The target, an ANTAR domain-containing protein from Pseudonocardiaceae, had the sequence: MRFIELPQIQFDQGPCLDSITGNTLVDSLDLEADRVRWPRFAKAAADEGIRSTYAFPPSLDGRAVGGINLFFTRRTELVGWQLRLGQSLANLATLGLRQERDPRRVERLAEQTMTALNDRVHIGQAIGVLAGDLGLTPEVARHWLYEYSSRTGRSPRELAQALTDGSLAPADLVAQDG

The starting design, a 69-residue minibinder, had the sequence: MAELEIIFSTDNISLRISLYSSDEELQRRARRVAERLYGMMHEFIPSLGDGDDELKLIVEVIIFGPGKD

The predicted pose of the binder on its target:
Amino acid sequence: MRFIELPQIQFDQGPCLDSITGNTLVDSLDLEADRVRWPRFAKAAADEGIRSTYAFPPSLDGRAVGGINLFFTRRTELVGWQLRLGQSLANLATLGLRQERDPRRVERLAEQTMTALNDRVHIGQAIGVLAGDLGLTPEVARHWLYEYSSRTGRSPRELAQALTDGSLAPADLVAQDG
Amino acid sequence: MAELEIIFSTDNISLRISLYSSDEELQRRARRVAERLYGMMHEFIPSLGDGDDELKLIVEVIIFGPGKD
Repeated sequence: MRFIELPQIQFDQGPCLDSITGNTLVDSLDLEADRVRWPRFAKAAADEGIRSTYAFPPSLDGRAVGGINLFFTRRTELVGWQLRLGQSLANLATLGLRQERDPRRVERLAEQTMTALNDRVHIGQAIGVLAGDLGLTPEVARHWLYEYSSRTGRSPRELAQALTDGSLAPADLVAQDG
Repeated sequence: MAELEIIFSTDNISLRISLYSSDEELQRRARRVAERLYGMMHEFIPSLGDGDDELKLIVEVIIFGPGKD
């Protein structure tokens, strides 16, 4: 609850306002080191234990706009697909706030976007389970996942779900070749 | 001061939406957006880490009212 009382509007400064103004991603891996950029916001964030942030700009050509901020309690470096996920969340929020006359279109877009992003995350997690459990490199683990997918006709997403929830053992996936 | 604040919170994730508008239609949409984002954040958290249970994510959405003319 206490973090929610860090309104960038009240301070007239902050990573979200800068992201909106510049129409660009704004990030800080260390908000304390960036106090010159946002002296009042960085002080308030530090008091609440916030160490890093990513602010995603609105990507749609709307008149009522906003932004989405991710705040982390420690230094957190996002990679390419994680950044794209954050941008998709910002786009969905912006689209939902526009005067869209068919809310089913908004809902379908959100579902399609989340499904596509979730599939990539799920498959990556399953590759990690395979690599860790069997002592494989990620490349070899990926090979076996897709090889089993081709052999069994099960989609990589279905296999990833089965590996993650334990209904498919990693050893069974590679057993044919020993 | 925000005209509407919507808050959802769990142990490792908190979503805050601050709406700077008294427009009733925009407030209603902000509630629907909040529900949608909160539901999707469960998919985002597992993608962020290597199982660090002490990592907390706070998602803040700041929404301005429609631009005038």

The site combined a strand edge with a hydrophobic helical face. The binder's third strand and the loop before it formed backbone hydrogen bonds with target residues from Val65 to Thr73, while its first helix lay against target Leu85, Leu89, Leu92, Ala93 and Leu97. All structures and effects on binding were computed, not measured.

The first candidate combined M40I and I63F. Binder Met40 had touched target Leu89, Leu92 and Met114, and binder Ile63 had touched Leu97. Carrying both changes, the binder was unchanged in predicted binding relative to the start. Ile40 retained only Met114 and Phe63 still met Leu97. Neither change was kept.

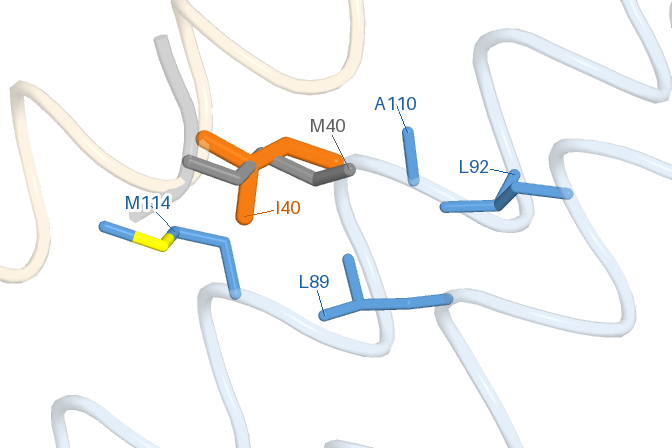
M40I beside target Leu89, Leu92 and Met114, with the old side chain gray, the new one orange and target residues blue. Each close-up shows one of several predicted models, with close polar atoms joined by dashes; only those that persist from model to model count as bonds in the text.

R16K altered a second-strand arginine that hydrogen-bonded to the backbone of target Ile4. Modelled binding came out about equal to that of the start, which was retained. The lysine formed a salt bridge with target Glu5, perhaps trading one polar contact for a comparable one.

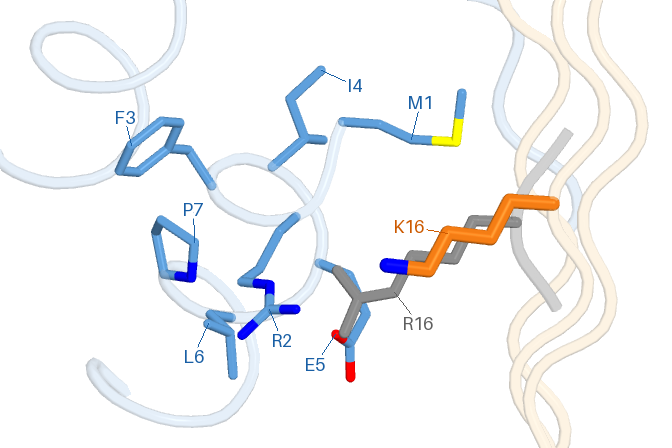
R16K beside target residues Met1 to Pro7.

I7S and L55M changed binder Ile7, which had no steady target contact, and loop residue Leu55, which rested on target Phe72 and Arg74. Predicted binding held steady, and the pair was dropped. Ser7 likewise lacked contacts, while Met55 kept Arg74 but lost Phe72 at no apparent cost.

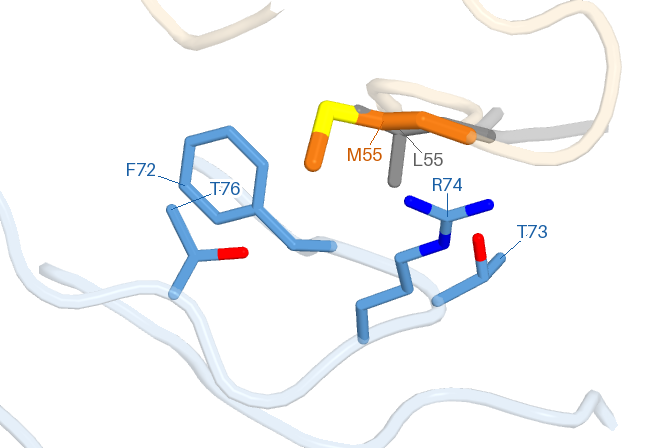
L55M beside target Phe72 and Arg74.

T10S and E43K replaced binder Thr10, which lacked steady contacts, and helix residue Glu43, which grazed target Met114 and Asn118. The computed outcome was a gain over the start, and both changes were carried forward. Lys43 lay against target Leu117 and hydrogen-bonded to Asn118, and binder Met40 added contacts with Ala110 and Leu117. Because Ser10 stayed off the interface, the lysine was the likelier cause, although it was not tested alone.

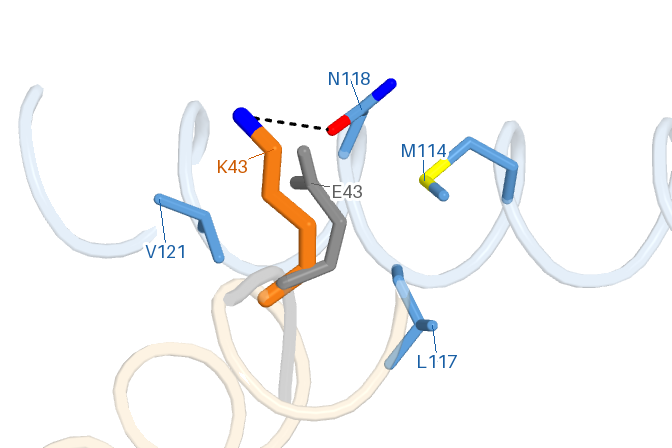
E43K beside target Met114, Leu117 and Asn118.

Y20A and L55A shortened binder Tyr20, which touched target Ile9, and Leu55, on target Phe72 and Arg74. They left the predicted hold looser than for the best design so far. Ala20 had no steady contact, Ala55 hardly reached the target, and the binder shifted position. Lost packing at either site could have been responsible.

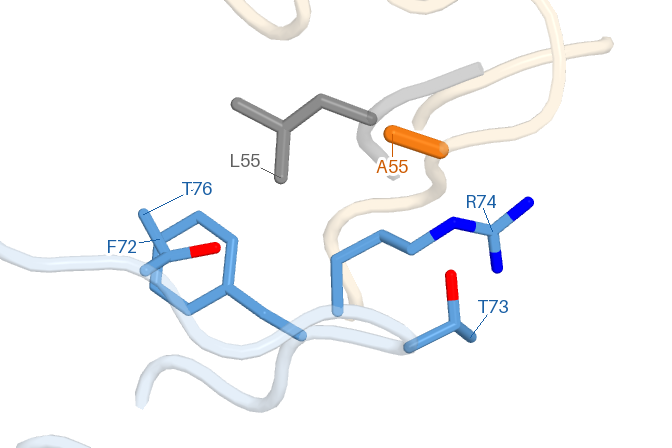
L55A beside target Phe72, Thr73 and Arg74.

S18Y and L48I changed binder Ser18, without a steady contact, and Leu48, which met target Phe72 and Gln82. This candidate was improved in predicted binding and became the best design so far. Tyr18 reached target Glu5 from the second strand, and Ile48 added target Leu78 to the helix's contacts. Either addition might have helped by burying more surface.

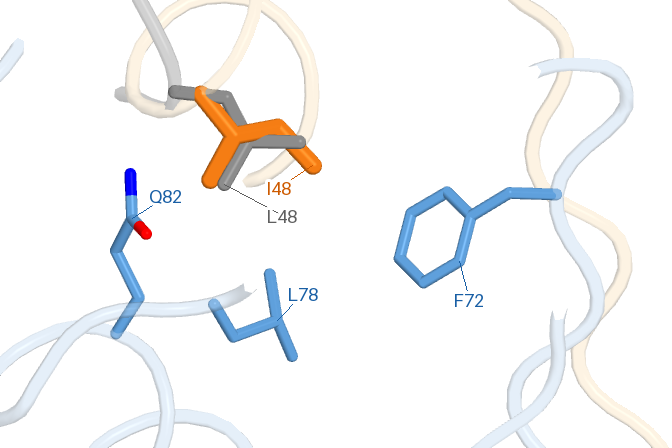
L48I beside target Phe72, Leu78 and Gln82.

K56V and I62F altered binder residues whose backbones bonded to target Thr73 and Gly67, respectively. Computed binding came out about level with the best design so far, and neither was adopted. The backbone bonds persisted, as expected of bonds that use no side-chain atoms. Phe62 also reached target Pro7, Gln10, Phe11 and Cys16, without evident benefit.

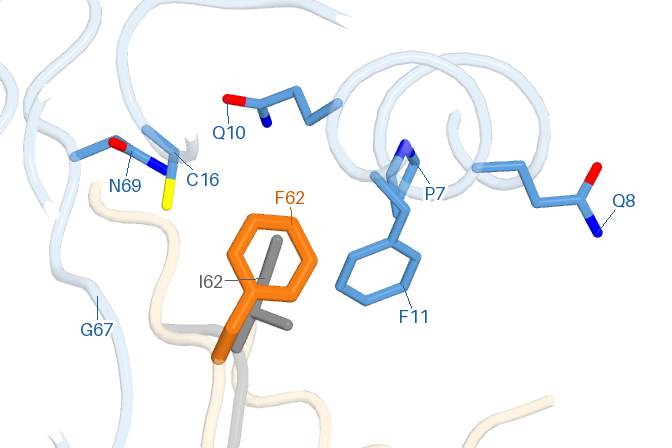
I62F beside target Pro7, Gln10, Phe11 and Cys16.

I58V trimmed a third-strand residue lying against target Ile50 and Phe71. Binding held steady in the model, and isoleucine was retained. Valine lost Ile50 but kept the packing and backbone bond with Phe71, suggesting that the extra methyl group mattered little.

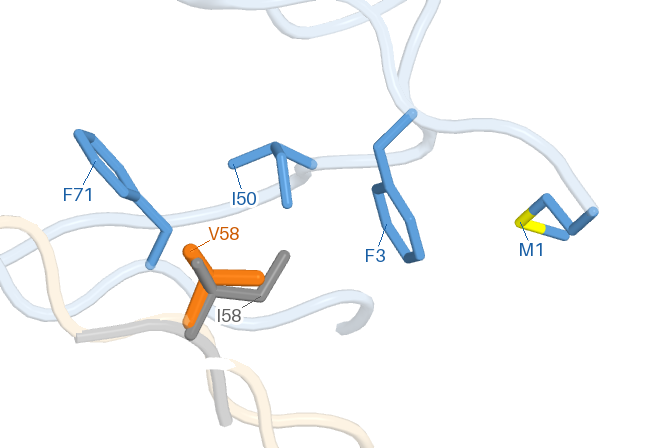
I58V beside target Phe3, Ile50 and Phe71.

Y18N and L55S put small polar residues in place of binder Tyr18, on target Glu5, and Leu55, on target Phe72 and Arg74. Against the best design so far, the predicted outcome was a loss. Both replacements only brushed the target. Since methionine had been tolerated at position 55, a sizeable nonpolar side chain may have been useful there, although each substitution came with another change.

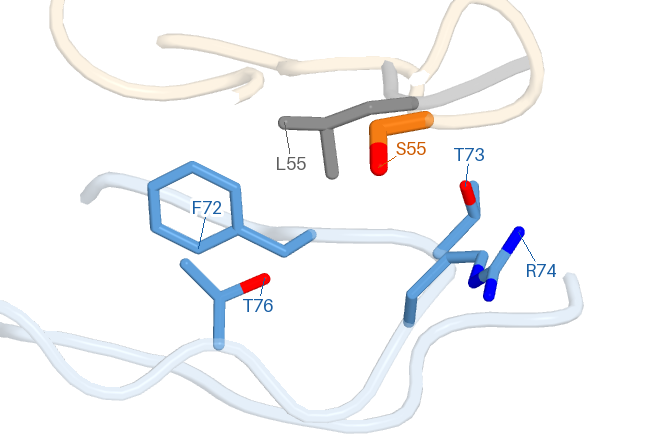
L55S beside target Phe72, Thr73 and Arg74.

F44M and E60K were tried together. Binder Phe44 had sat among target Leu70, Leu85, Leu89 and Leu117, while binder Glu60 had touched Phe71 and hydrogen-bonded to Gln8, Asn69 and the Glu5 backbone. The pair left the modelled hold looser than for the best design so far. Met44 retained only Leu85, and Lys60 formed a salt bridge with target Glu5. That bridge apparently could not offset the lost packing and hydrogen bonds.

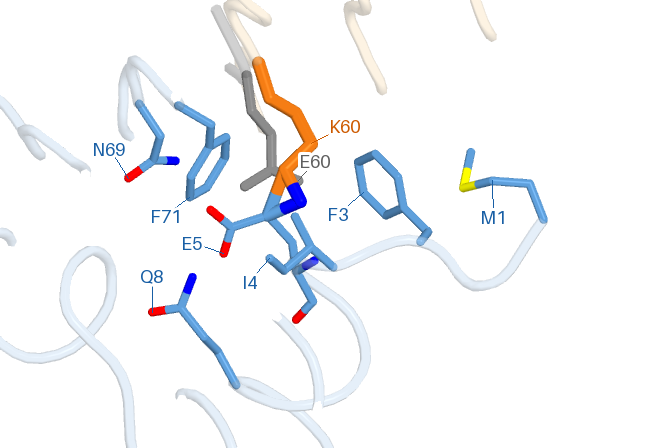
E60K beside target Glu5, Gln8, Asn69 and Phe71.

Y20L and E60R replaced binder Tyr20, which met target Glu5 and Ile9, and Glu60, with its bonds to target Glu5, Gln8 and Asn69. The binder was impaired in predicted binding relative to the best design so far. Leu20 only grazed target Phe11, and Arg60 lay against Leu6, Pro7 and Gln10 instead of Phe71. Either the missing ring or the long, positive side chain could have accounted for the result.

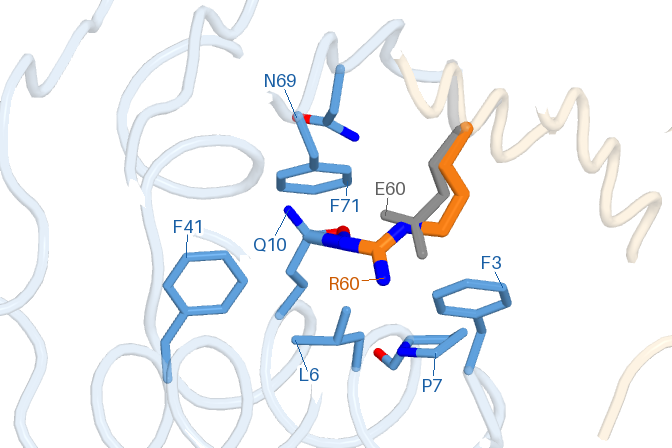
E60R beside target Leu6, Pro7, Gln10 and Asn69.

A30G and V33F changed the binder's helix, where Ala30 skimmed target Leu97 and Val33 fitted against Ala93, Gly96 and Leu97. Computed binding came out weaker than for the best design so far. Phe33 added target Leu92, but binder Arg29 and Leu37 lost packing contacts. The ring may have crowded the helices, or the flexible glycine may have destabilized the binder's helix.

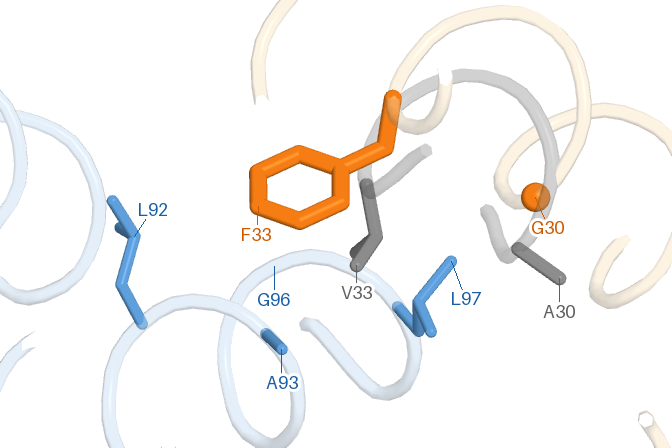
V33F and A30G beside target Leu92, Ala93, Gly96 and Leu97.

F44V and V59A reduced binder Phe44, in the target's leucine cluster, and Val59, on target Leu70. Predicted binding dropped below that of the best design so far. Val44 reached only Leu85 and Ala59 scarcely met Leu70, probably leaving this hydrophobic patch underfilled.

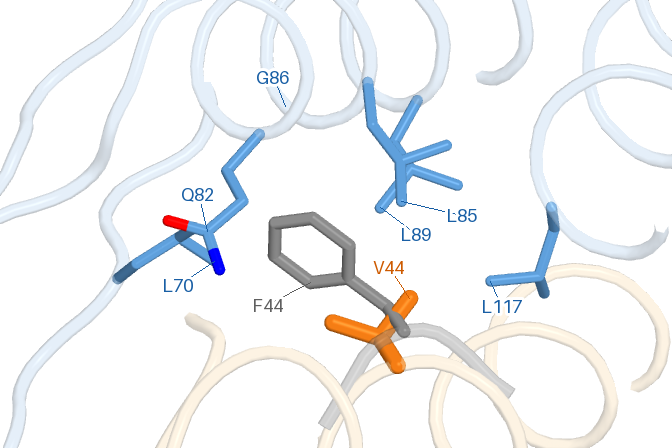
F44V beside target Leu70, Leu85, Leu89 and Leu117.

F44A and E60S removed the ring from the same leucine cluster and shortened the glutamate bonded to target Glu5, Gln8 and Asn69. The computed outcome was a large loss against the best design so far. Ala44 made only glancing contacts, while Ser60 kept Phe71 and its backbone bonds to Asn69. An emptied cluster was a plausible cause, though the serine's share could not be separated.

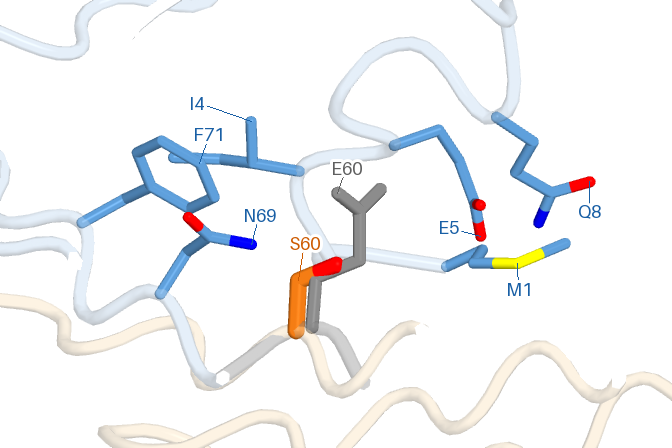
E60S beside target Glu5, Gln8, Asn69 and Phe71.

E60Q alone replaced that glutamate, next to target Glu5, Gln8 and Asn69, with its neutral amide. It left the predicted hold tighter than for the best design so far and was carried forward. Gln60 lay against target Phe3 and Phe71 and kept the backbone pairing with Asn69. Binder Tyr18 exchanged target Glu5 for Phe3 and Pro7, and Tyr20 exchanged it for Phe11. Removing the charge while preserving length may have favored nonpolar packing with the target's N-terminal segment.

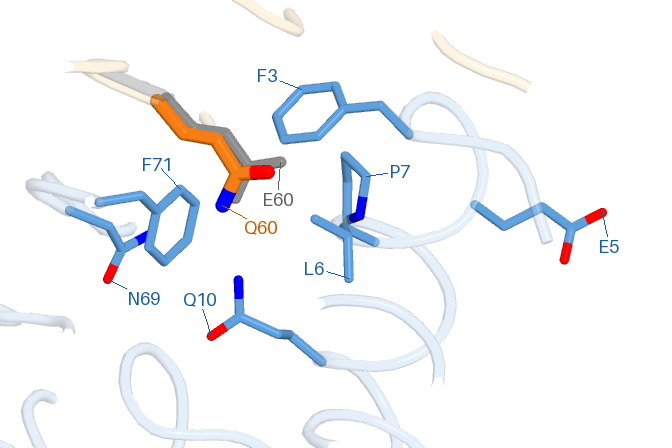
E60Q beside target Phe3, Glu5, Asn69 and Phe71.

I63F, now on its own, enlarged a residue touching target Leu97. The binder was unchanged in modelled binding from the best design so far, and isoleucine stayed. Phe63 added target Val65 and Arg98, but binder Arg29 lost Arg98, so the effects may have cancelled.

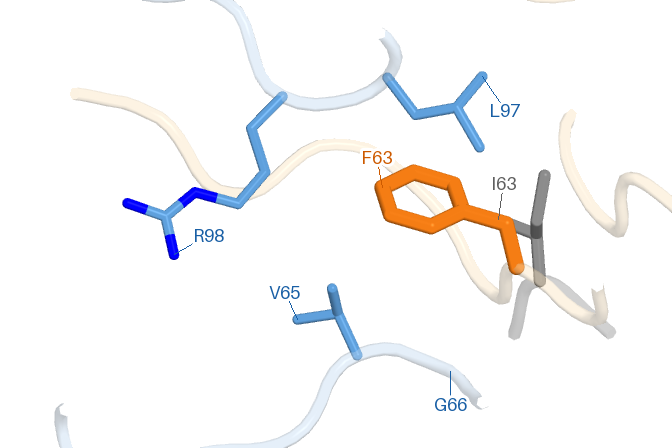
I63F beside target Val65, Leu97 and Arg98.

S47K and L57F replaced binder Ser47, against target Trp81, and Leu57, against target Leu70 and Phe72. Predicted binding came out far weaker than for the best design so far. Lys47 met target Arg120 instead of Trp81, while Phe57 kept the leucine's partners. Charge repulsion or crowding by the ring was possible, but the contacts did not clearly explain so large an effect.

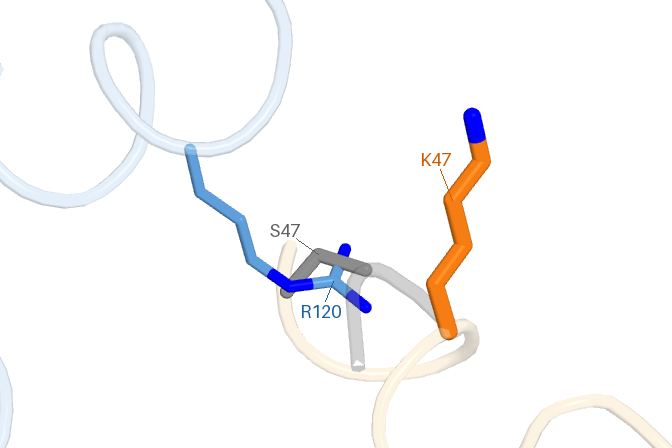
S47K beside target Arg120, with the old binder laid onto the new pose.

The best design overall carried T10S, S18Y, E43K, L48I and E60Q, and was predicted to bind far better than the start, with a confidently modelled interface. Its sequence was: MAELEIIFSSDNISLRIYLYSSDEELQRRARRVAERLYGMMHKFIPSIGDGDDELKLIVQVIIFGPGKD

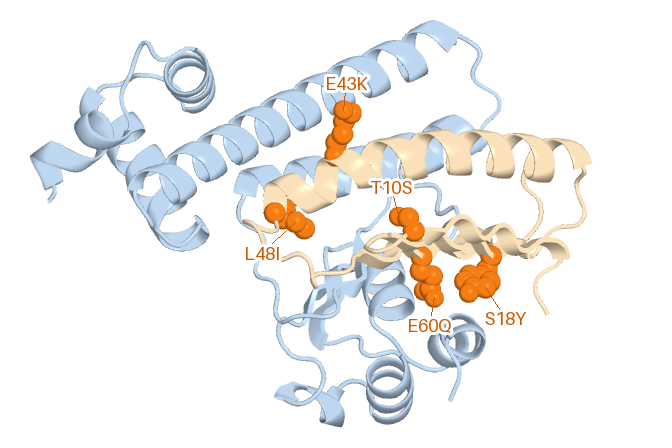
The final complex, with the target pale blue, the binder pale orange and side chains that differ from the start as orange spheres.

The predictions favored a binder whose residues 56, 58, 60, 62 and 64 paired through the backbone with target Thr73, Phe71, Asn69, Gly67 and Val65, beside a helix presenting Val33, Leu37, Met40 and Phe44 to the hydrophobic face. The clearest preference was for neutral glutamine over glutamate at binder position 60. Paired changes also pointed to phenylalanine at 44 for the leucine cluster, lysine at 43 near target Asn118, isoleucine at 48, tyrosines at 18 and 20, and a sizeable nonpolar residue at 55. With the same uncertainty, the predictions disfavored smaller side chains at 44, alanine or serine at 55, positive charge at 60, and the combinations A30G with V33F and S47K with L57F. Aromatic rings at 62 or 63 could add contacts but brought no predicted gain.